The surface that the binder covered was mostly helical and largely hydrophobic, a stretch of leucine, isoleucine, alanine and phenylalanine with a few polar and charged side chains among them. It belonged to a DUF92 domain-containing protein from Thermococcus.

Target sequence: MNPFYLTLSILSLLLAIYLNKSNQREMALLASGFAGGFAFLFAFEKSGYPLPLIFAGGFVATIFFEFLRFRPMQRD

The binder was a minibinder of 79 residues with three helices.

Starting design: SKAIVRNLKILIKIVRAELAEGPGSPNAIPIMVILISVKKELADNPGEVSPEIKELEKEIDELLEEVIPQEIEALEAAN

Structure prediction before any mutation:
Amino acid sequence: MNPFYLTLSILSLLLAIYLNKSNQREMALLASGFAGGFAFLFAFEKSGYPLPLIFAGGFVATIFFEFLRFRPMQRD
Amino acid sequence: SKAIVRNLKILIKIVRAELAEGPGSPNAIPIMVILISVKKELADNPGEVSPEIKELEKEIDELLEEVIPQEIEALEAAN
């Protein structure tokens, strides 16, 4: 288990939390993506896939589910 | 393993603080991704899982059981 990737994921989560509290949603979304990317690196580092691909998978998956959760369906 | 224990304790503290602010945390998705990824890594490396890490994993399970249903309902409500 590589603690470095978990550390980076936790720092990215803290940044996302701070940015959401600061009402900077676009930057918070990016920070959430980084948290997911590093989380995937932590979980899949030994999978044999290229590390950039693993990071991209976690990044995109996290942002995709964030987008689904906060879809821009206005009240009107 | 000492660094892993420290990281898991910090992660649990952060997630507990987020969930304590009420349901529907704006950070729920990255929280779920991180917690699920941690559980997968622990399951794939059982020889590196100390008794202390096993206790922390129980706390992670509790957090996942709290956050997962909230996110499923949020995704359904988005429709």

All structures and outcomes described here came from computation, and none was measured in an experiment. At the start, binder helix 1 lay along the target from Pro3 to Lys21, helix 2 covered target residues including Leu13, Phe40 and Phe65, and helix 3 reached target Arg69. Each new design was made from the best design so far, and its mutations were carried forward only if predicted binding improved.

K9R+V33I appeared inconsequential for predicted binding. Binder position 9, in helix 1, made no steady target contact as lysine or arginine. In helix 2, Val33 rested against target Phe40, and isoleucine, one carbon larger, also reached target Thr62. The added contact brought no evident gain, and the starting design stayed.

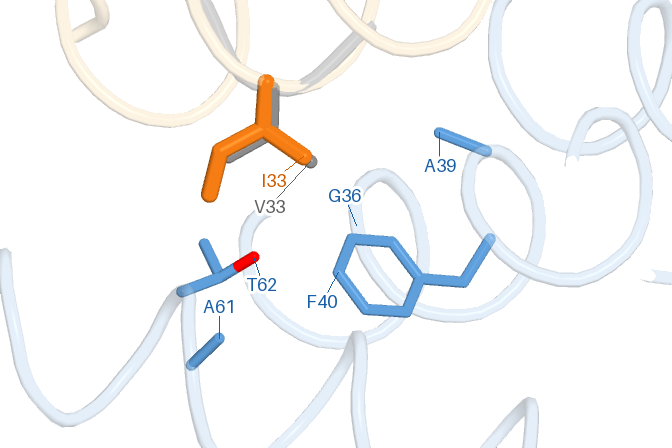
V33I is shown near target Phe40 and Thr62, with the old side chain gray, the new one orange and target residues blue. In every panel, a dashed line is a polar contact in that particular model; some don't hold up in repeat predictions, and the text doesn't count them.

The S37Q+L75Q variant, built from the starting design, was predicted to be the stronger binder. In helix 2, Ser37 had touched only target Ala39, whereas the longer glutamine lay across Ala39, Phe40 and Ala43. Position 75 in helix 3 only grazed the target before and after. Fuller coverage by Gln37 was the likelier explanation, although neither mutation was tested alone. Both were carried forward.

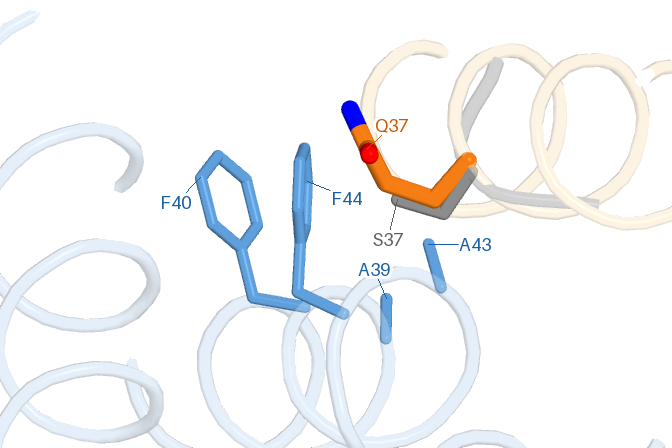
S37Q is shown with target Ala39, Phe40, Ala43 and Phe44.

For V33S+V38Q, predicted binding was far weaker than that of the best design so far. Binder Val33 and Val38 had met target Phe40 and Phe42, respectively. The mutant could not be placed reliably on the target, so its contacts were unknown. Polar side chains were plausibly poor partners for these aromatic rings, but the two effects could not be separated.

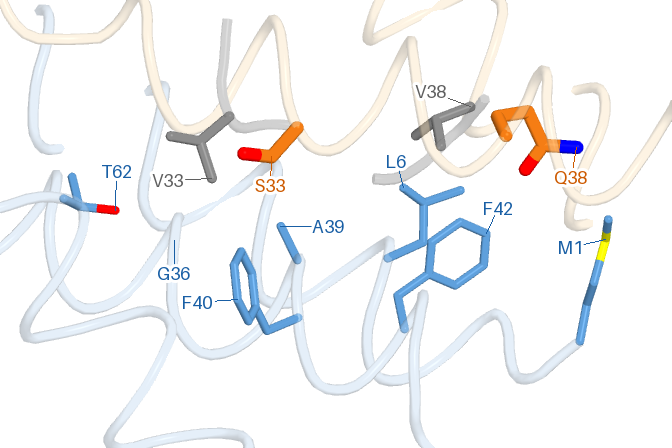
V33S+V38Q is shown with target residues including Phe40 and Phe42.

I34Y+E71T appeared to impair modelled binding severely. Binder Ile34 had fitted against target Leu13 and Ala39, and binder Glu71 had formed a salt bridge with target Arg69. No dependable bound arrangement emerged for the mutant. A bulky tyrosine may have crowded the interface, the short, neutral threonine may have cost the charge pairing, or both.

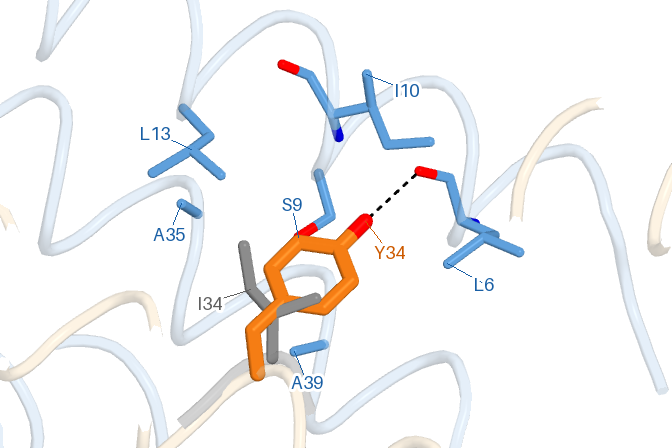
I34Y is shown among target residues including Ile10, Leu13 and Ala39.

V33I alone appeared to make no real difference to predicted binding. The isoleucine again kept target Phe40 and added Thr62, which suggested that valine already supplied the hydrophobic contact that mattered here. Val33 was retained.

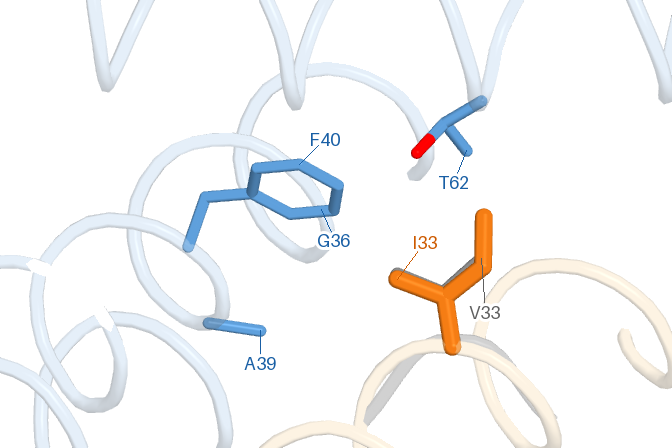
V33I is shown with target Gly36, Ala39, Phe40 and Thr62.

The I29Y+E71D variant was computed to bind more weakly than the best design so far. Early in helix 2, Ile29 had leaned on target Phe65, Glu66 and Arg69, and tyrosine kept only the first two. Binder Asp71 preserved the salt bridge to target Arg69 but no longer lay against it. Both mutations thus reduced packing around the same arginine, a possible reason for the loss.

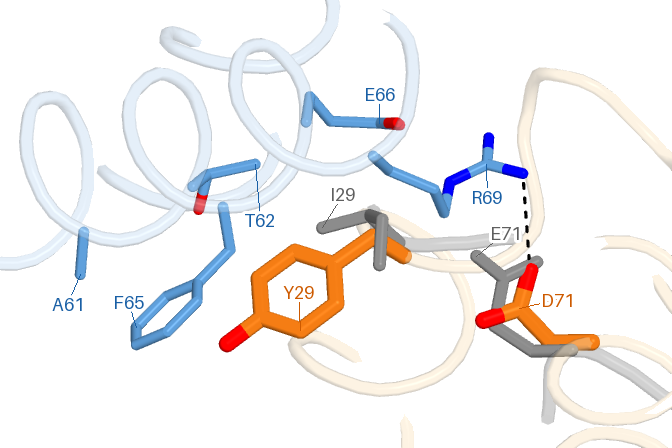
I29Y+E71D is shown with target residues including Phe65, Glu66 and Arg69.

With Q37H+K40R, predicted binding was on par with that of the best design so far. Binder His37 kept the glutamine's contacts and added target Phe44. One turn along helix 2, Arg40 still touched Phe44 but lacked the hydrogen bond that Lys40 had made to the backbone of target Ala43. The gain and loss may have cancelled, or both may have been minor.

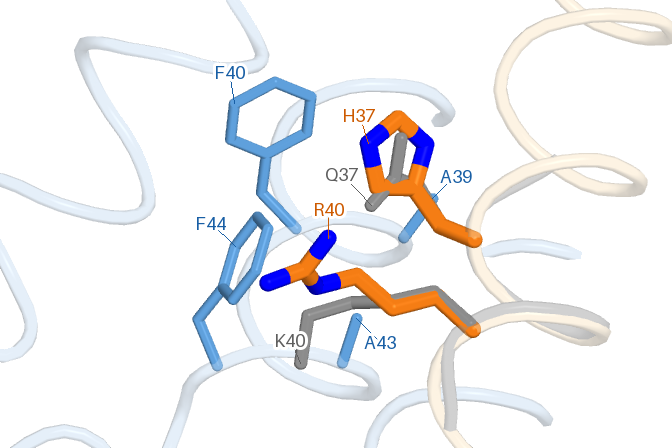
Q37H+K40R is shown with target Ala39, Phe40, Ala43 and Phe44.

N7P appeared to improve predicted binding. In helix 1, Asn7 had hydrogen-bonded to target Thr7 and the backbone of target Pro3, and had touched target Leu6 and Ile10. Proline kept only Leu6. Nearby, binder Leu8 gained contact with that leucine, while binder Ile4 lost target Phe42.

These contacts did not readily explain the gain. Proline restricts the backbone and is often tolerated near the start of a helix, so it may have settled this segment against a nonpolar patch while avoiding the cost of stripping water from an amide. N7P was carried forward with S37Q+L75Q.

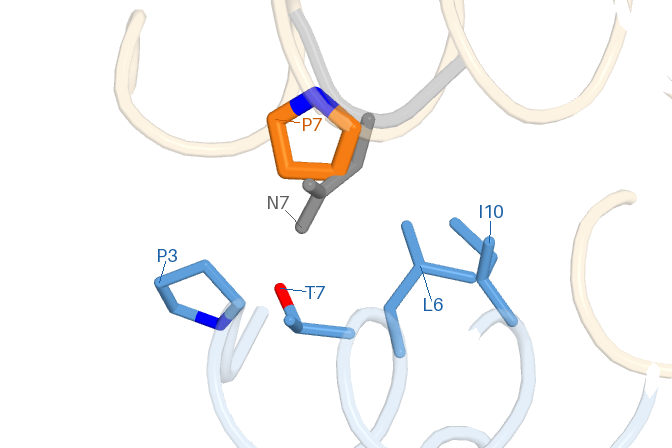
N7P is shown with target Pro3, Leu6, Thr7 and Ile10.

E66Q appeared neutral for computed binding. The binder's Glu66, in helix 3, had no lasting contact with the target, and neither did glutamine. A backbone hydrogen bond appeared elsewhere, between binder Pro26 and target Arg69, without changing the outcome.

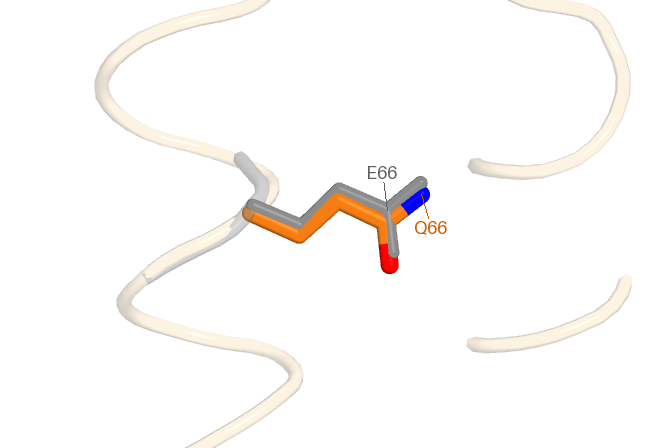
E66Q is shown, with no target residue close enough to be drawn.

The L42M+E71D variant, built from the best design so far, was the weaker binder in the prediction. Leu42 in helix 2 had rested on target Met1, which its replacement only brushed. Binder Asp71 kept both packing and salt bridge with target Arg69. Elsewhere, binder Ile4 gained target Leu6 and Phe42, binder Ala78 gained target Met73, and binder Ala3 lost target Pro3. This pair alone could not show which mutation was responsible.

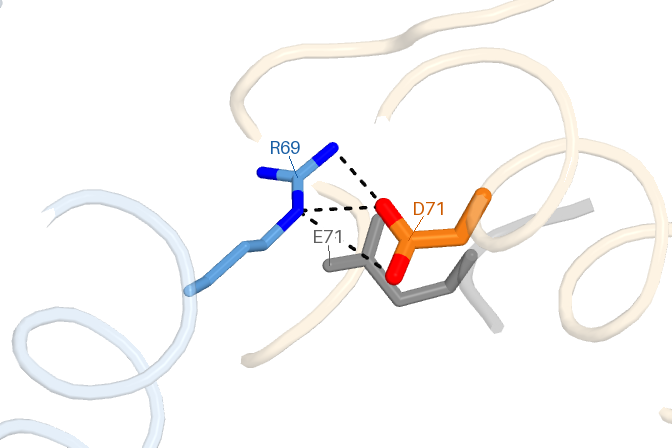
E71D is shown beside target Arg69.

K9R alone appeared to have no effect on predicted binding. Neither side chain engaged the target steadily from this helix 1 position, and both carried a positive charge, so the interface presumably saw little difference.

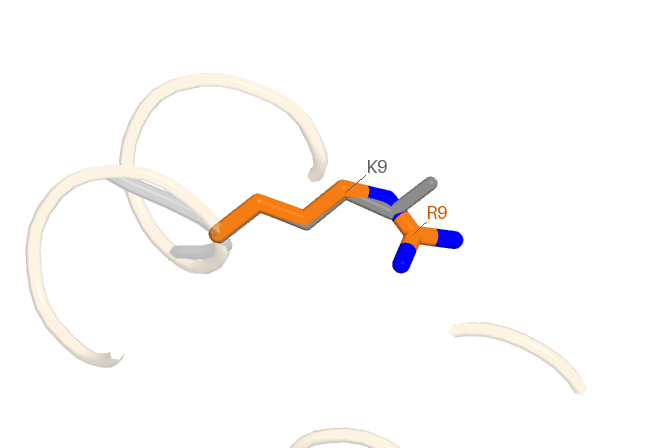
K9R is shown, with no target residue within drawing range.

V33I, now in the presence of Pro7, appeared inconsequential for modelled binding. Valine and isoleucine each touched only target Phe40 this time. With or without the Thr62 contact, the two branched hydrophobic residues seemed interchangeable.

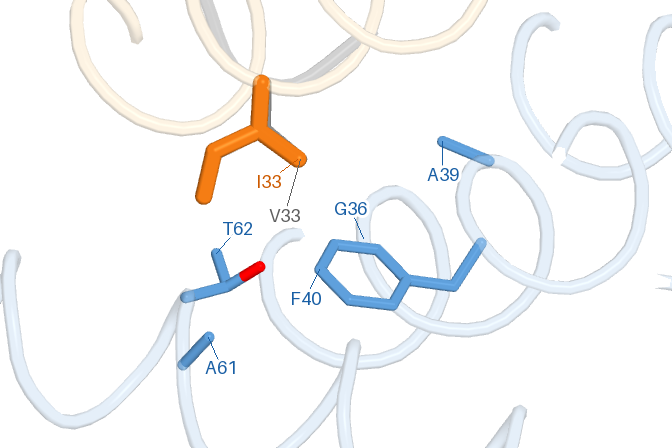
V33I is shown among target residues including Ala39, Phe40 and Thr62.

The single mutant E71D was predicted to bind more weakly than the best design so far. Aspartate, like glutamate, lay against target Arg69 and formed a salt bridge with it, so the contacts did not explain the loss. Being one methylene shorter, it may have reached the arginine with poorer geometry. E71D could therefore have accounted for the losses in both earlier pairs that contained it, leaving the effects of I29Y and L42M unresolved.

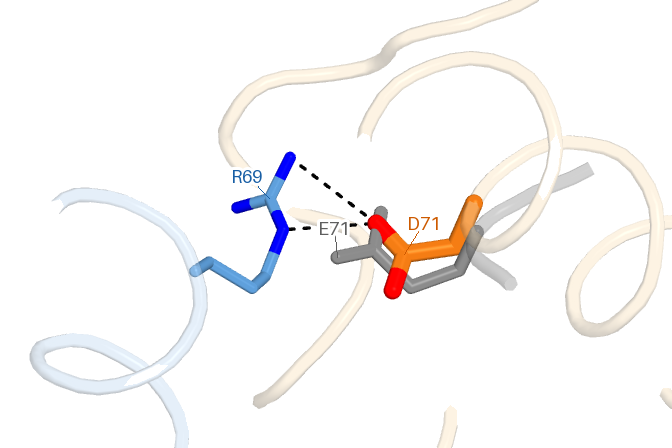
E71D is shown together with target Arg69.

For I53E, computed binding was far weaker than that of the best design so far. Position 53 in helix 3 had no steady target contact in either form, yet the interface shifted. Binder Glu21 lost its salt bridge to target Lys21, and binder Ala3 and Pro26 left target Pro3 and Asn20, although new contacts formed, including one from binder Gly24 to target Arg69. A charge in place of a hydrophobic side chain may have disturbed the packing of the binder's own helices.

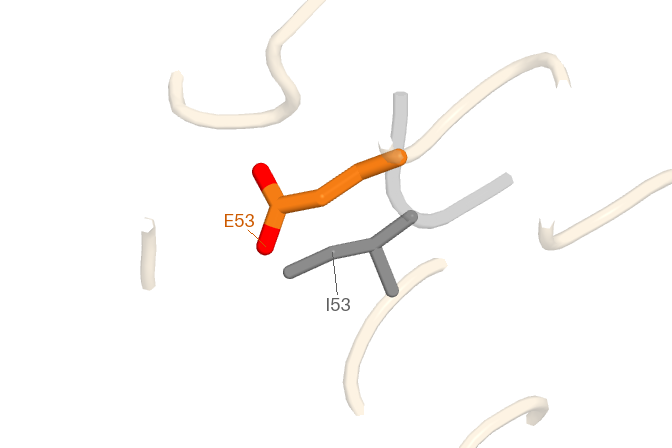
I53E is shown, with no target residue near enough to appear.

I29H+Q75E appeared to impair predicted binding. Binder His29 kept target Phe65 and Glu66, added Thr62, and hydrogen-bonded to the backbones of Ala61 and Thr62, but it gave up Arg69. That target arginine also lost its hydrogen bond with binder Ser25 and its packing with binder Glu71. Binder position 75 merely grazed target Phe65 instead of Arg69, and binder Ile34 gained target Ala39. The new contacts apparently failed to repay a looser hold on the arginine, though neither mutation was isolated.

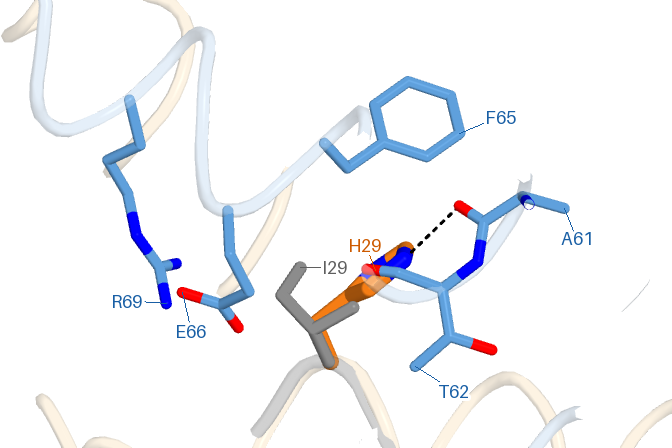
I29H is shown with target Ala61, Thr62, Phe65, Glu66 and Arg69.

I34L+A78L appeared strongly detrimental to modelled binding. Binder Ile34 had sat against target Leu13, whereas leucine met target Ser9, Ala39 and Phe42. At the end of helix 3, Leu78 reached target Leu68 and Arg69, where alanine had made no steady contact. Binder Ile14 and Asn27 picked up target Leu13, while binder Ala3, Leu8 and Pro26 lost contacts. Either the altered branching at position 34 or the added bulk at 78 may have pushed the binder into a poorer fit.

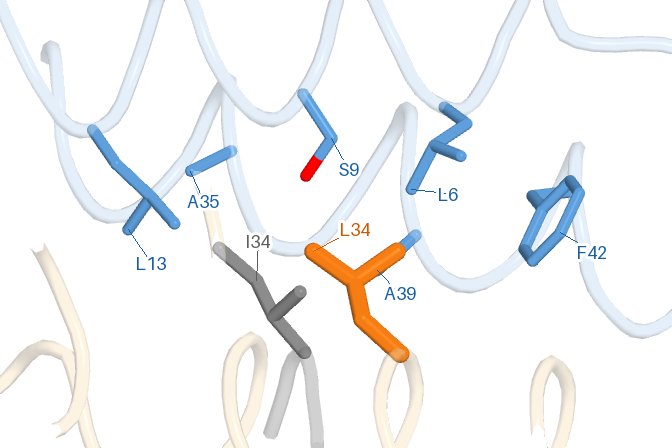
I34L is shown among target residues including Ser9, Leu13, Ala39 and Phe42.

The E18V+E21D variant was predicted to be a much weaker binder than the best design so far. In helix 1, Val18 still touched target Ile17, and Asp21 still formed the salt bridge to target Lys21, so local contacts did not account for the drop. At the binder's N-terminal end, Ala3 and Ile4 lost target Pro3 and Leu8 lost target Leu6, while binder Asn27 and Ile29 gained contacts. The shorter side chains may have tilted the helix in keeping their partners.

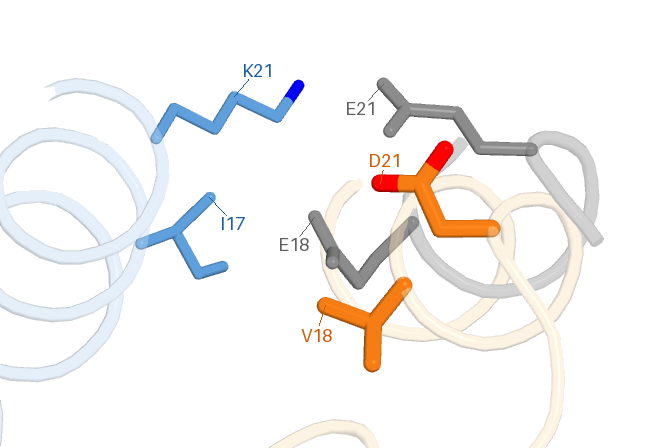
E18V+E21D is shown with target Ile17 and Lys21.

With S25Y, predicted binding fell below that of the best design so far. This binder loop position hydrogen-bonded to target Arg69 through its backbone, and tyrosine kept that bond. Binder Pro26 added another to Arg69 and binder Ile14 gained target Leu13, but the salt bridge from binder Glu21 to target Lys21 disappeared. The large ring may have reshaped the loop and displaced the neighboring end of helix 1.

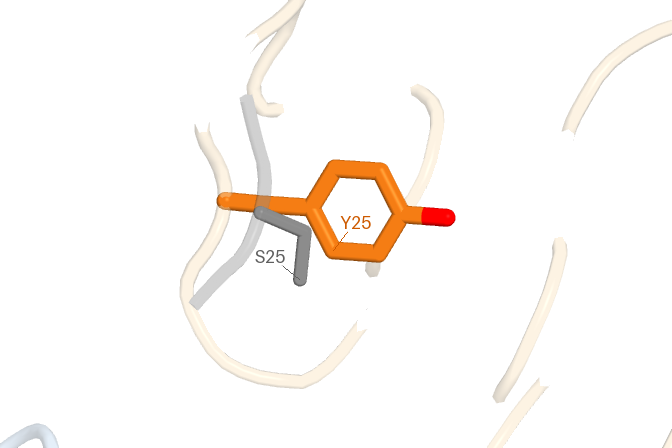
S25Y is shown, with no target residue close enough to be included.

The best design overall carried N7P+S37Q+L75Q. It was predicted to bind better than the starting design, and its interface was modelled with confidence.

Final design: SKAIVRPLKILIKIVRAELAEGPGSPNAIPIMVILIQVKKELADNPGEVSPEIKELEKEIDELLEEVIPQEIEAQEAAN

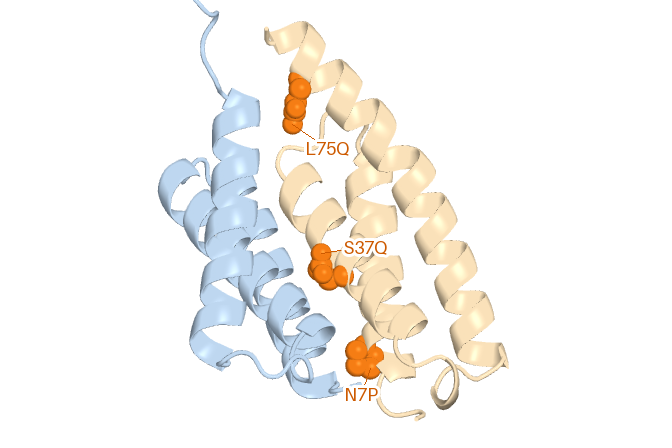
The whole final complex is shown with the target pale blue, the binder pale orange and the side chains changed by N7P+S37Q+L75Q as orange spheres.

Against this target, the predictions favored a closely fitted hydrophobic center on binder helix 2, with Ile29 against target Phe65, Glu66 and Arg69, valine or isoleucine at 33 against Phe40, Ile34 against Leu13, and Val38 against Phe42. At binder position 37, they favored designs with a side chain large enough to span target Ala39, Phe40 and Ala43, as glutamine and histidine did. Much of this evidence came from paired mutations. Single mutations gave firmer support to proline over asparagine at binder position 7, beside target Leu6, and to glutamate over aspartate at 71, opposite target Arg69.

The favored designs also kept long glutamates at binder positions 18 and 21, facing target Ile17 and Lys21, along with the small Ser25 in the loop and the hydrophobic Ile53 away from the interface. Conservative changes at binder positions 9 and 66 were tolerated. The predictions argued against making positions 33 and 38 polar together, shortening the salt-bridging side chains, adding bulk at 25 or placing a charge at 53, and they suggested caution in reshaping 29 or 34. New contacts were no guarantee of better predicted binding, particularly when they came at the expense of those with target Pro3, Lys21 or Arg69.